The target is a bacterial protein containing a thioredoxin-like fold domain. Its binding site is built largely from loops and includes the segment bearing a Cys-Pro-Tyr-Cys motif, several aromatic side chains and a few basic residues. The binder is a helical minibinder of 65 residues. All structures and binding effects described here come from computational prediction, not from experiment.

Target sequence: MQPWLHHGFLNLSEDLSEAHAQGKRLMIIWEQRGCPYCKRLHDVNLRLPRVVDTIKNDFMVVQLNLWGDREVTDFDGEVLKEKDLANKWRVMFTPTLQFFPSTLKEMNGQAGGEGEVVRIPGYFKPFHFYFLLRYAATKGYEAEPSFQRWLSGVGNKLDALGVEYDLYADELPENLPPDL

Starting binder sequence: DEVKRIAEIMVENAQTSGLTPEEVLDQFLWNLKEYYEYKGLKDKEKFLKELVKEYEEEIEELENQ

Predicted starting complex, target first:
């Protein structure tokens, strides 16, 4: 259990509002027992100092269980068990990451499956995961709805700066610019 | 239907995930197996039967070329 995980009442509208008041974005991680790539996310990505610092500074993270029984209040006000919320939002695989707009006004009364700004089913290695966090936090999706194209732009900038990186490594380059 | 949609998303994300093709497939199959185990054995049996039939049809098409 990561110490920065949110332990609130699982009212997602309230959680988003609280995150916004702290200058942070709401992020959901869907997990399940025995999930090997969920374990890899925790054992590799979420142990990297650059990743942890980014999460602590920019996000409020809610962890949900794909087959769980806790009650969660969706952004449209419907109260469902975790597993029924997953079904409503068509979440099938773990890990799945969801990112939401900064404000409830932007959610426009939609359920989370409609109002989310980014959804990633599956594990991303550290380079891709870190820049996914940056993509969500900087609202890169507003100008470039394709994470793939957005990330290609990041790669071009790193190449121009002479920053070497390995897309497949279990670690991040030490010299990543902080404002990318 | 949903499985196909997720498979398409995972293939699209393969270039942006940093995973090898083997890791992408491993993650997909693990999740698919767990999903159908929670939904029940008859859904799993139906899925497996459809998969076998699809491969048999593909083999037959290749033999007729």
């Amino acid at each position: 259990m990561q110490p920065w995980l949110h332990h609130g009442f699982l009212n997602l509208s309230e959680d988003l509002s609280e995150a916004h008041a702290q200058g942070k974005r709401l992020m959901i991680i869907w997990e399940q027992r025995g999930c090997p790539y969920c374990k890899r996310l925790h054992d590799v990505n979420l142990r990297l100092p650059r990743v942890v610092d980014t999460i602590k500074n920019d996000f409020m993270v809610v962890q949900l269980n794909l087959w769980g029984d806790r009650e969660v209040t969706d952004f449209d006000g419907e109260v469902l068990k975790e597993k029924d919320l997953a079904n409503k939002w068509r979440v099938m695989f773990t890990p799945t990451l969801q990112f939401f707009p900064s404000t409830l006004k932007e959610m426009n009364g939609q359920a989370g499956g409609e109002g989310e700004v980014v959804r990633i089913p599956g594990y991303f290695k550290p380079f891709h995961f870190y820049f996914l966090l940056r993509y969500a936090a900087t609202k890169g999706y507003e100008a470039e709805p394709s994470f793939q194209r957005w990330l290609s732009g990041v790669g071009n900038k790193l190449d121009a700066l002479g920053v070497e990186y390995d897309l497949y490594a279990d670690e991040l380059p030490e010299n990543l610019p902080p404002d990318l | 239907d949903e499985v196909k949609r997720i498979a398409e998303i995972m293939v699209e994300n393969a270039q942006t995930s940093g995973l090898t093709p083997e890791e992408v497939l491993d993650q997909f199959l693990w999740n698919l197996k767990e999903y159908y185990e929670y939904k029940g054995l008859k859904d799993k049996e139906k899925f497996l039967k459809e998969l076998v039939k699809e491969y048999e049809e593909e083999i037959e098409e290749l033999e007729n070329q």

In the starting model, binder helix 1 runs past the target's R90, F93, P121 and F124 toward F147 and Q148. The loop after it lies against target residues Y123 to K125, and helix 2 extends from the target's Y37 and R40 across F93 to W67. Each design applies one or more substitutions to the working design, the best so far, and is compared with it. Substituted positions always belong to the binder.

The first design changes E to D at position 23 in helix 2, where the glutamate forms salt bridges with the target's R40 and K125. Predicted binding is essentially unchanged, and the substitution is not kept. D23 hydrogen-bonds to the target's Y37 in place of the salt bridges. The shorter acid probably falls short of the basic residues here, and its new polar contact may compensate.

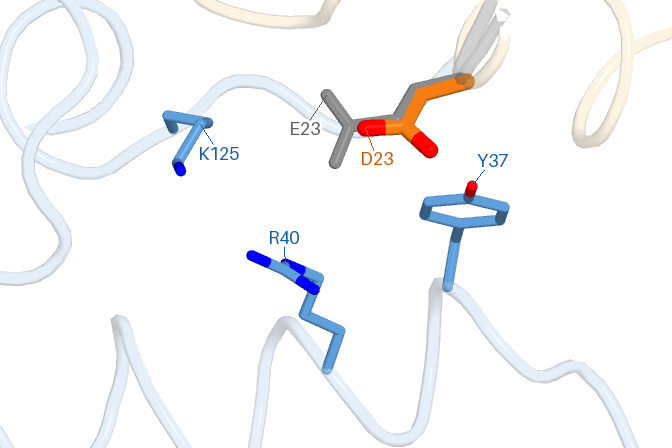
E to D at position 23 with target Y37, R40 and K125; in the close-ups, the old side chain is gray, the new one orange and the target's residues blue. These views use one predicted model apiece and draw its polar contacts as dashes; only those that persist from model to model count as bonds in the text.

In helix 1, I to S at position 9 replaces a side chain that packs against the target's P121. The model registers neither gain nor loss. Serine only grazes P121, while binder I6 picks up the target's M92. The hydrophobic contact at position 9 therefore seems dispensable in this setting.

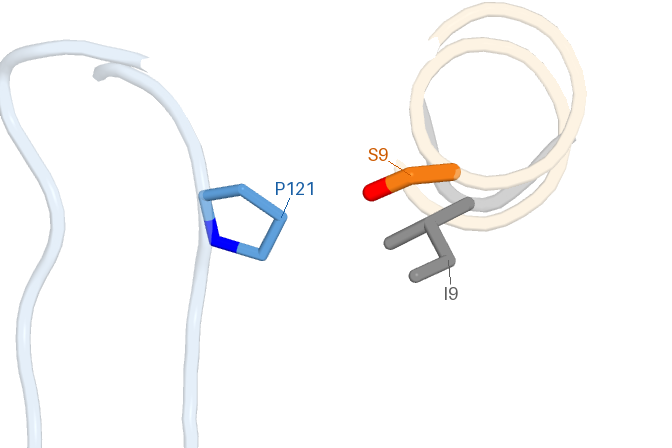
I to S at position 9, shown with target P121.

Two substitutions in helix 2 come together: D to V at position 26 and Y to F at position 38. D26 hydrogen-bonds to the target's Y37, and Y38 rests against the target's W67. The pair is neutral in the prediction. V26 makes little contact with Y37, whereas F38 maintains the packing on W67, suggesting that neither the hydrogen bond nor the tyrosine hydroxyl is essential.

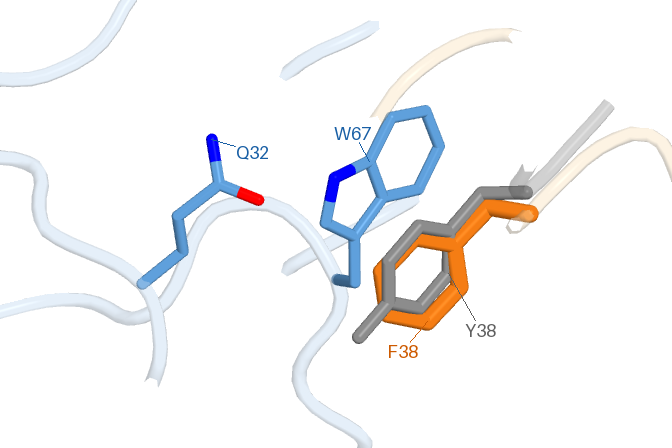
Y to F at position 38, shown with target Q32 and W67.

G to V at position 18 adds a side chain to the loop after helix 1, where glycine only brushes the target's K125, H128, L167 and Y168. Predicted binding stays level. Valine packs against these same residues, but binder M10, N13 and T16 lose contacts with the target's F93, F124 and F147, respectively. The added packing may be offset by adjustments along helix 1.

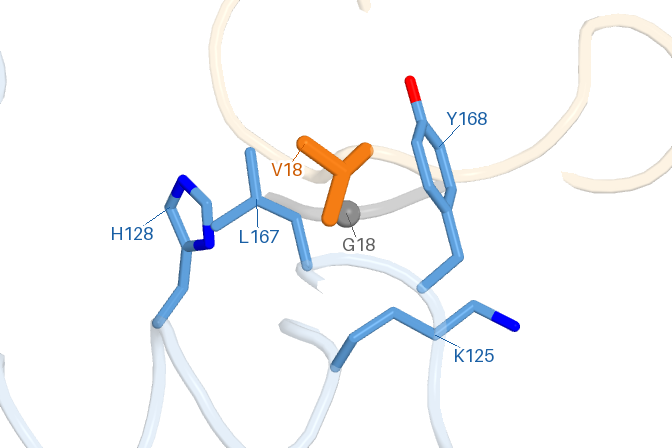
G to V at position 18, shown with target K125, H128, L167 and Y168.

The next design combines N to K at position 31 with L to F at position 32. N31 packs against the target's F93 and hydrogen-bonds to the backbone of its T94, while L32 lies at the edge of contact with F93. There is no appreciable predicted change. Both new side chains pack on F93, and the bond to T94 disappears. The added aromatic contact could be making up for that bond, although the effects are not separated.

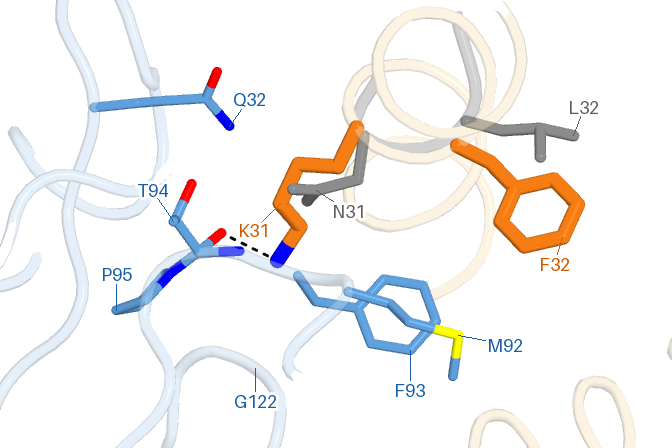
N to K at position 31 and L to F at position 32, with target residues including M92, F93 and T94.

D to Y at position 26 is paired with W to Q at position 30. The aspartate bonds to the target's Y37, and the tryptophan covers the target's Q32, G34, C35 and P36. The computed result matches that of the working design. Q30 retains only P36, but Y26 now packs against P36 and Y37. An aromatic ring one helical turn away may replace some of the surface that tryptophan buried.

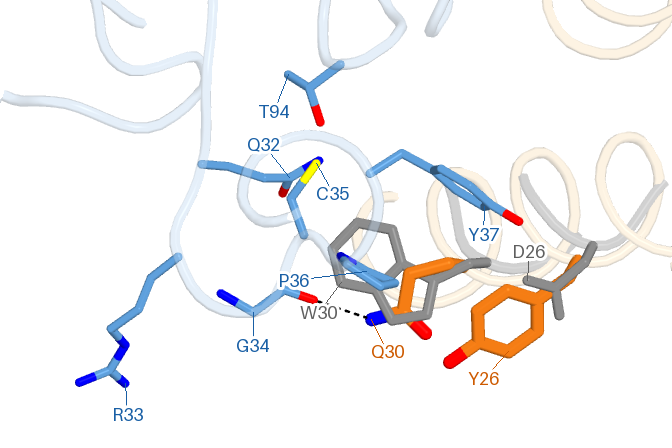
W to Q at position 30 and D to Y at position 26, with the target segment Q32 to Y37 and T94.

Y to F at position 38 is then made alone, again altering the ring that lies against the target's W67. Predicted binding holds steady. Phenylalanine preserves the contact, which supports the inference that the ring supplies the interaction and the hydroxyl adds little.

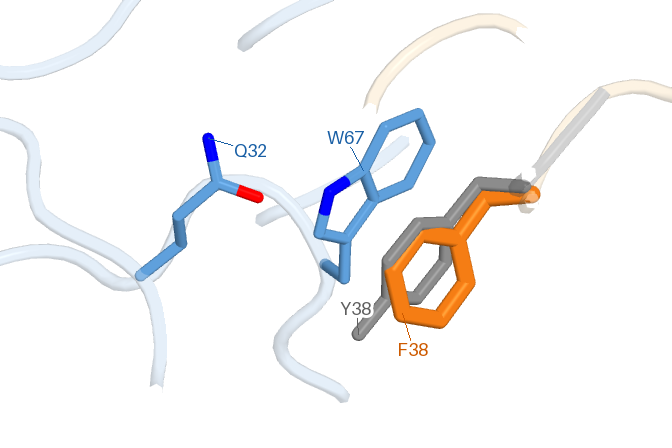
Y to F at position 38 as a single substitution, with target Q32 and W67.

Near the start of helix 1, V to I at position 3 enlarges a residue that scarcely reaches the target's M92. The prediction is flat. I3 does pack on M92, as does binder I6, and binder K39 meets the target's W67. These additions may be too peripheral to matter.

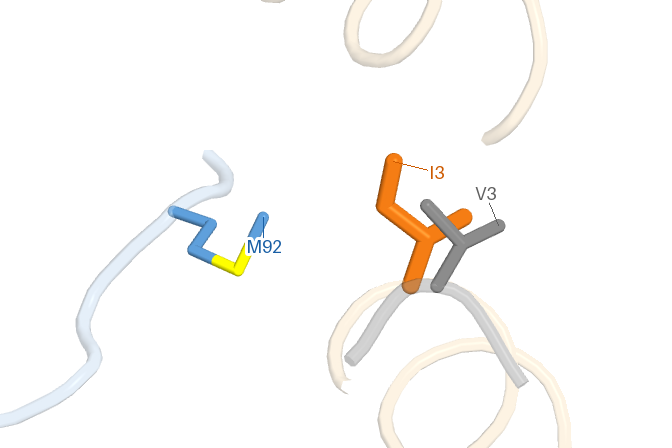
V to I at position 3, shown with target M92.

N to R at position 31 replaces the asparagine that contacts the target's F93 and the backbone of T94. The result is a predicted loss, and the design is dropped. The model cannot place this binder with confidence, so its contacts offer no explanation. Lysine was tolerated here alongside F32, which argues against a simple ban on positive charge. The bulkier guanidinium group may fit poorly, or F32 may have provided support that is now missing.

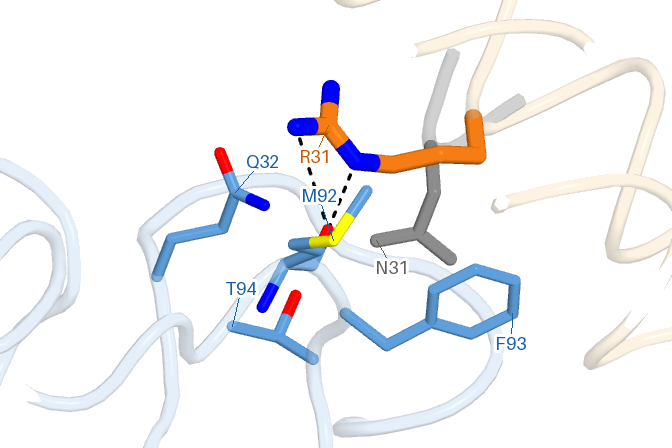
N to R at position 31, shown with target Q32, M92, F93 and T94.

M to Q at position 10 puts a polar side chain in place of one that packs on the target's F93. No predicted gain or loss follows. Glutamine makes no consistent target contact, but binder I6, F28 and N31 still surround F93 and probably make the methionine redundant.

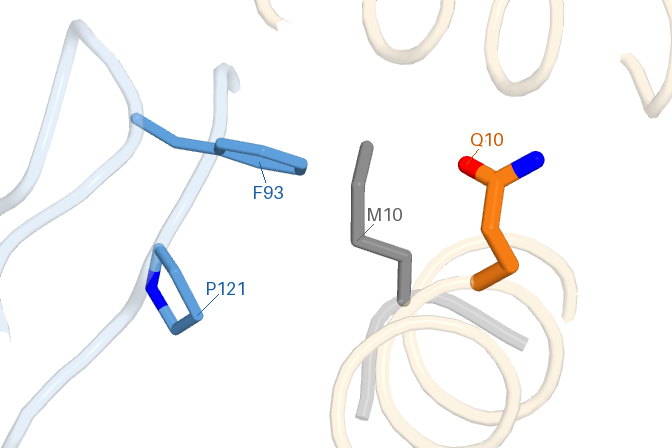
M to Q at position 10, shown with target F93 and P121.

In the loop, S to I at position 17 accompanies L to Y at position 19. S17 packs on the target's F124 and forms a backbone-to-backbone hydrogen bond with its K125; L19 lies against the target's Y123 and K125. This design shows a predicted loss and is set aside. No reliable binding arrangement emerges. Larger side chains may crowd a loop that approaches the target so closely, but neither substitution can be singled out.

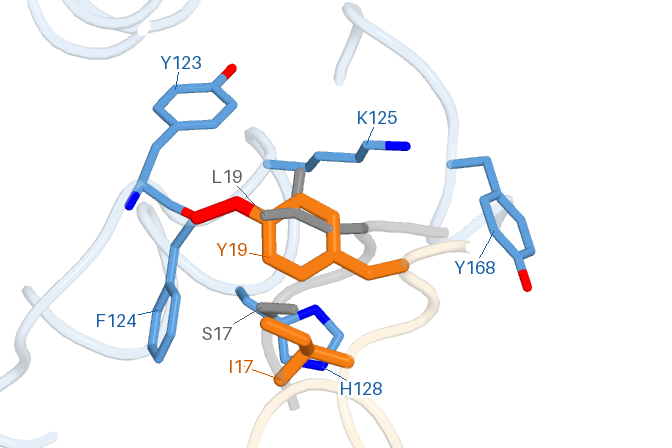
S to I at position 17 and L to Y at position 19, with target Y123, F124, K125, H128 and Y168.

F to L at position 47 alters a residue in helix 3 that has no sustained contact with the target. It yields a predicted gain and becomes the working design. L47 also stays off the interface, while binder I6 gains the target's M92 and binder K39 gains its W67. The same contacts appeared in neutral designs, so they do not account for the result. A change in how the binder's own helices pack is one possibility.

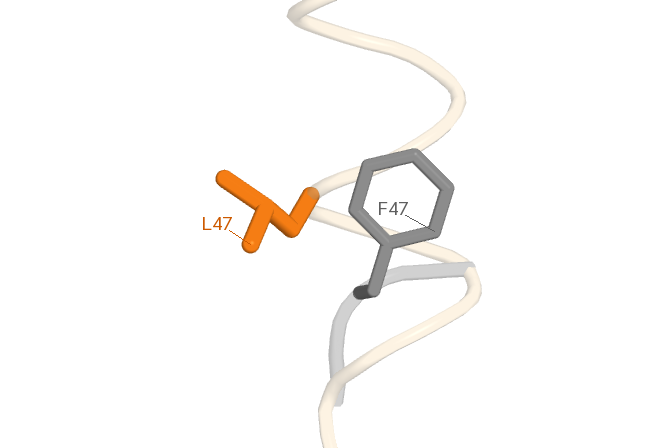
F to L at position 47, with no target residue near enough to be drawn.

With L47 in place, S to K at position 17 changes the serine that sits against the target's F124 and pairs with the backbone of K125. A large predicted loss results. K17 keeps both interactions and adds a backbone hydrogen bond to the target's H128, while binder R5, N13 and T16 lose contacts. The local contacts do not explain a loss of this size. Together with the earlier design containing I17, it suggests that the position favors a small side chain; lysine may also be unwelcome near the positive charge of K125.

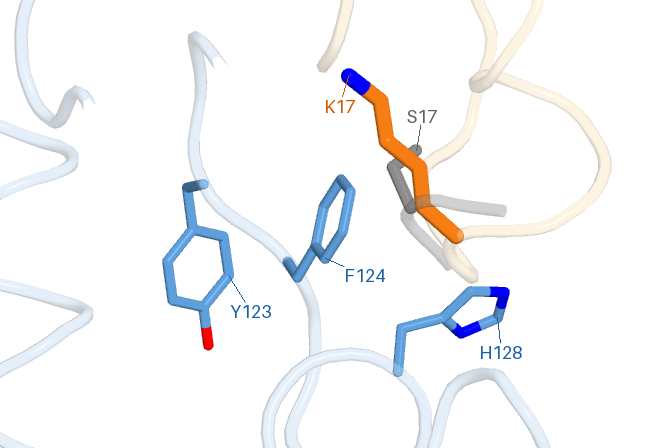
S to K at position 17, shown with target Y123, F124 and H128.

W to T at position 30 removes the indole that spans the target's Q32, G34, C35 and P36. The outcome is a predicted loss. Threonine reaches only P36, and binder K42 comes close to the like-charged target K83. Q30 had a similarly small footprint without a penalty, but it was accompanied by Y26. This patch may need a large ring from one position or the other, and threonine's low helix propensity could add to the cost.

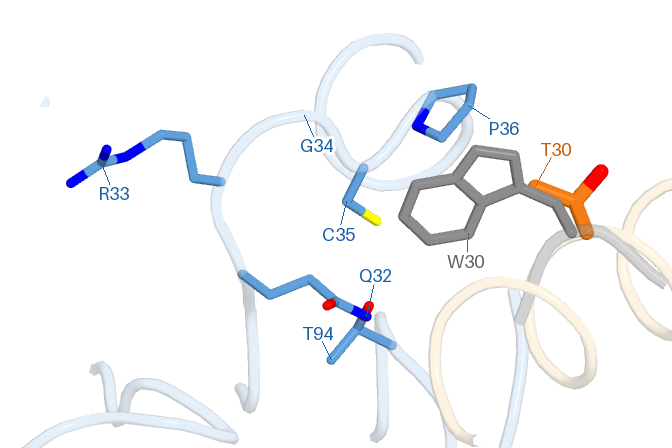
W to T at position 30, with the target segment Q32 to P36 and T94.

L to I at position 19 is combined with E to D at position 23. L19 packs on the target's Y123 and K125, and E23 forms salt bridges with its R40 and K125. The model returns a predicted loss. D23 bonds to Y37 and keeps the R40 salt bridge, I19 touches only Y123, and binder S17 loses its backbone bond, so all of these residues let go of K125. Because D23 alone was neutral in the starting sequence, the β-branched isoleucine is the likelier cause, though it is not tested separately.

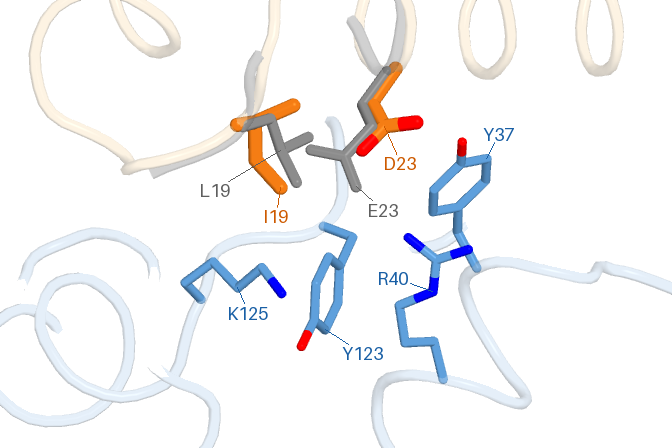
L to I at position 19 and E to D at position 23, with target Y37, R40, Y123 and K125.

Another design joins K to R at position 33 in helix 2 with E to Y at position 54 in helix 3. Neither original residue makes steady contact with the target. The pair produces a large predicted gain and is carried forward with L47 as the working design. The new side chains also remain off the interface, but contacts shift elsewhere. Binder I9 packs on the target's F93, N13 hydrogen-bonds to the backbone of P121, and L19 reaches Y37, while binder E2 leaves R90 and M92 and R5 loses a bond to the R90 backbone. The substitutions may act through the binder's fold to reseat helix 1 and the loop, and their individual contributions are unknown.

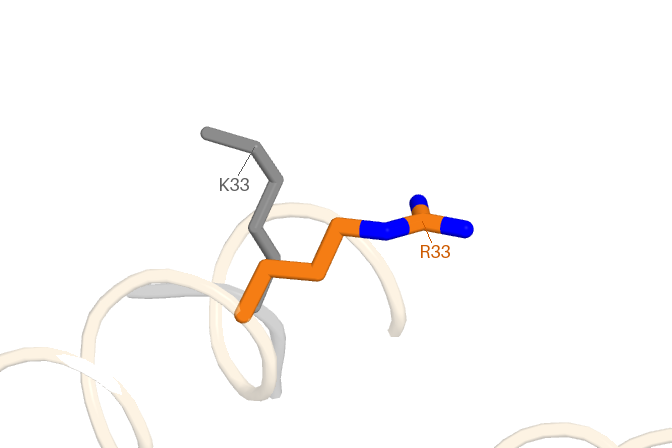
K to R at position 33, with no target residue near enough to be drawn.

G to D at position 40 changes the loop after helix 2, at a residue with no regular target contact. Predicted binding is about the same, and glycine is retained. The aspartate finds no partner on the target and is probably accommodated in solvent. Binder T16 gains a contact with the target's F124, to no evident benefit.

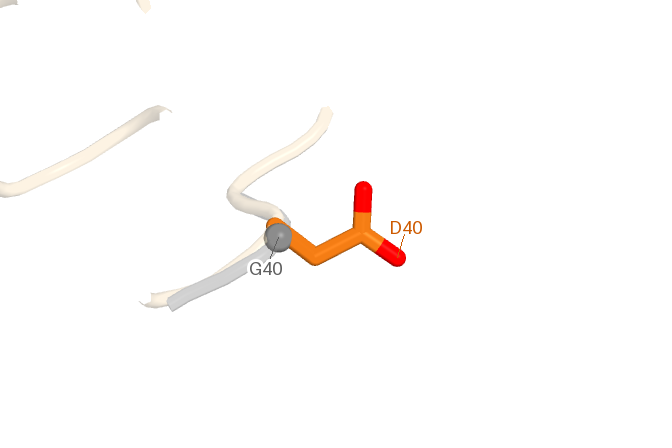
G to D at position 40, with no target residue near enough to be drawn.

E to L at position 23 is made together with F to L at position 28. In the working design, E23 forms a salt bridge with the target's R40, and F28 packs on its F93 and G122. The prediction shows a large loss, and the design is discarded. L23 merely skims Y37, and L28 keeps F93 but not G122. Binder I9 and L19 lose their recently acquired contacts with F93 and Y37, although M10 returns to F93. Removing the acid, which D23 had preserved, and shrinking the aromatic side chain could each contribute.

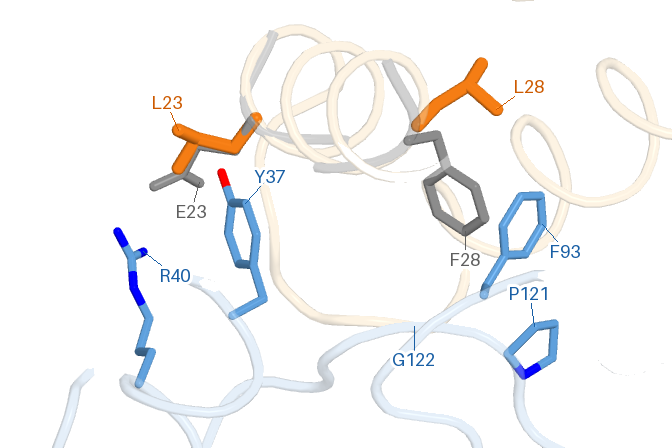
F to L at position 28 and E to L at position 23, with target Y37, R40, F93, P121 and G122.

The best design overall carries F to L at position 47, K to R at position 33 and E to Y at position 54. It shows a large predicted gain over the starting binder, and its interface is modelled with confidence.

Final binder sequence: DEVKRIAEIMVENAQTSGLTPEEVLDQFLWNLREYYEYKGLKDKEKLLKELVKYYEEEIEELENQ

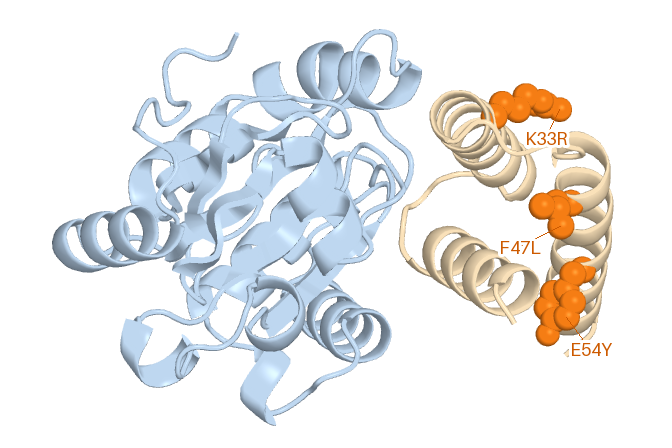
The whole final complex, with the target in pale blue, the binder in pale orange and the side chains that differ from the start as orange spheres.

The predictions favor a binder that surrounds the target's F93 and follows the backbone of the neighboring loops. In the best design, binder I6, I9, F28, N31 and L32 enclose F93. Binder N13, Q27, S17 and N31 hydrogen-bond to the backbone of target P121, Y123, K125 and T94, respectively. Binder W30 covers the target's Q32 and G34 to P36, while Y35, Y38 and K39 meet W67. The favored side chains are a small serine at position 17, tryptophan at 30 and a compact amide at 31, with either tyrosine or phenylalanine acceptable at 38. Leucine at 19, an acid at 23 facing the target's R40 and an aromatic ring at 28 also appear preferable, on evidence from paired substitutions.

The models argue against enlarging position 17, placing arginine at 31, or shrinking position 30 without a compensating ring nearby. Extra packing from positions 3 and 18 brings no predicted benefit. The predicted gains all come from positions with no steady target contact, which suggests preserving the contact residues and exploring the parts of helices 2 and 3 that may hold them in place.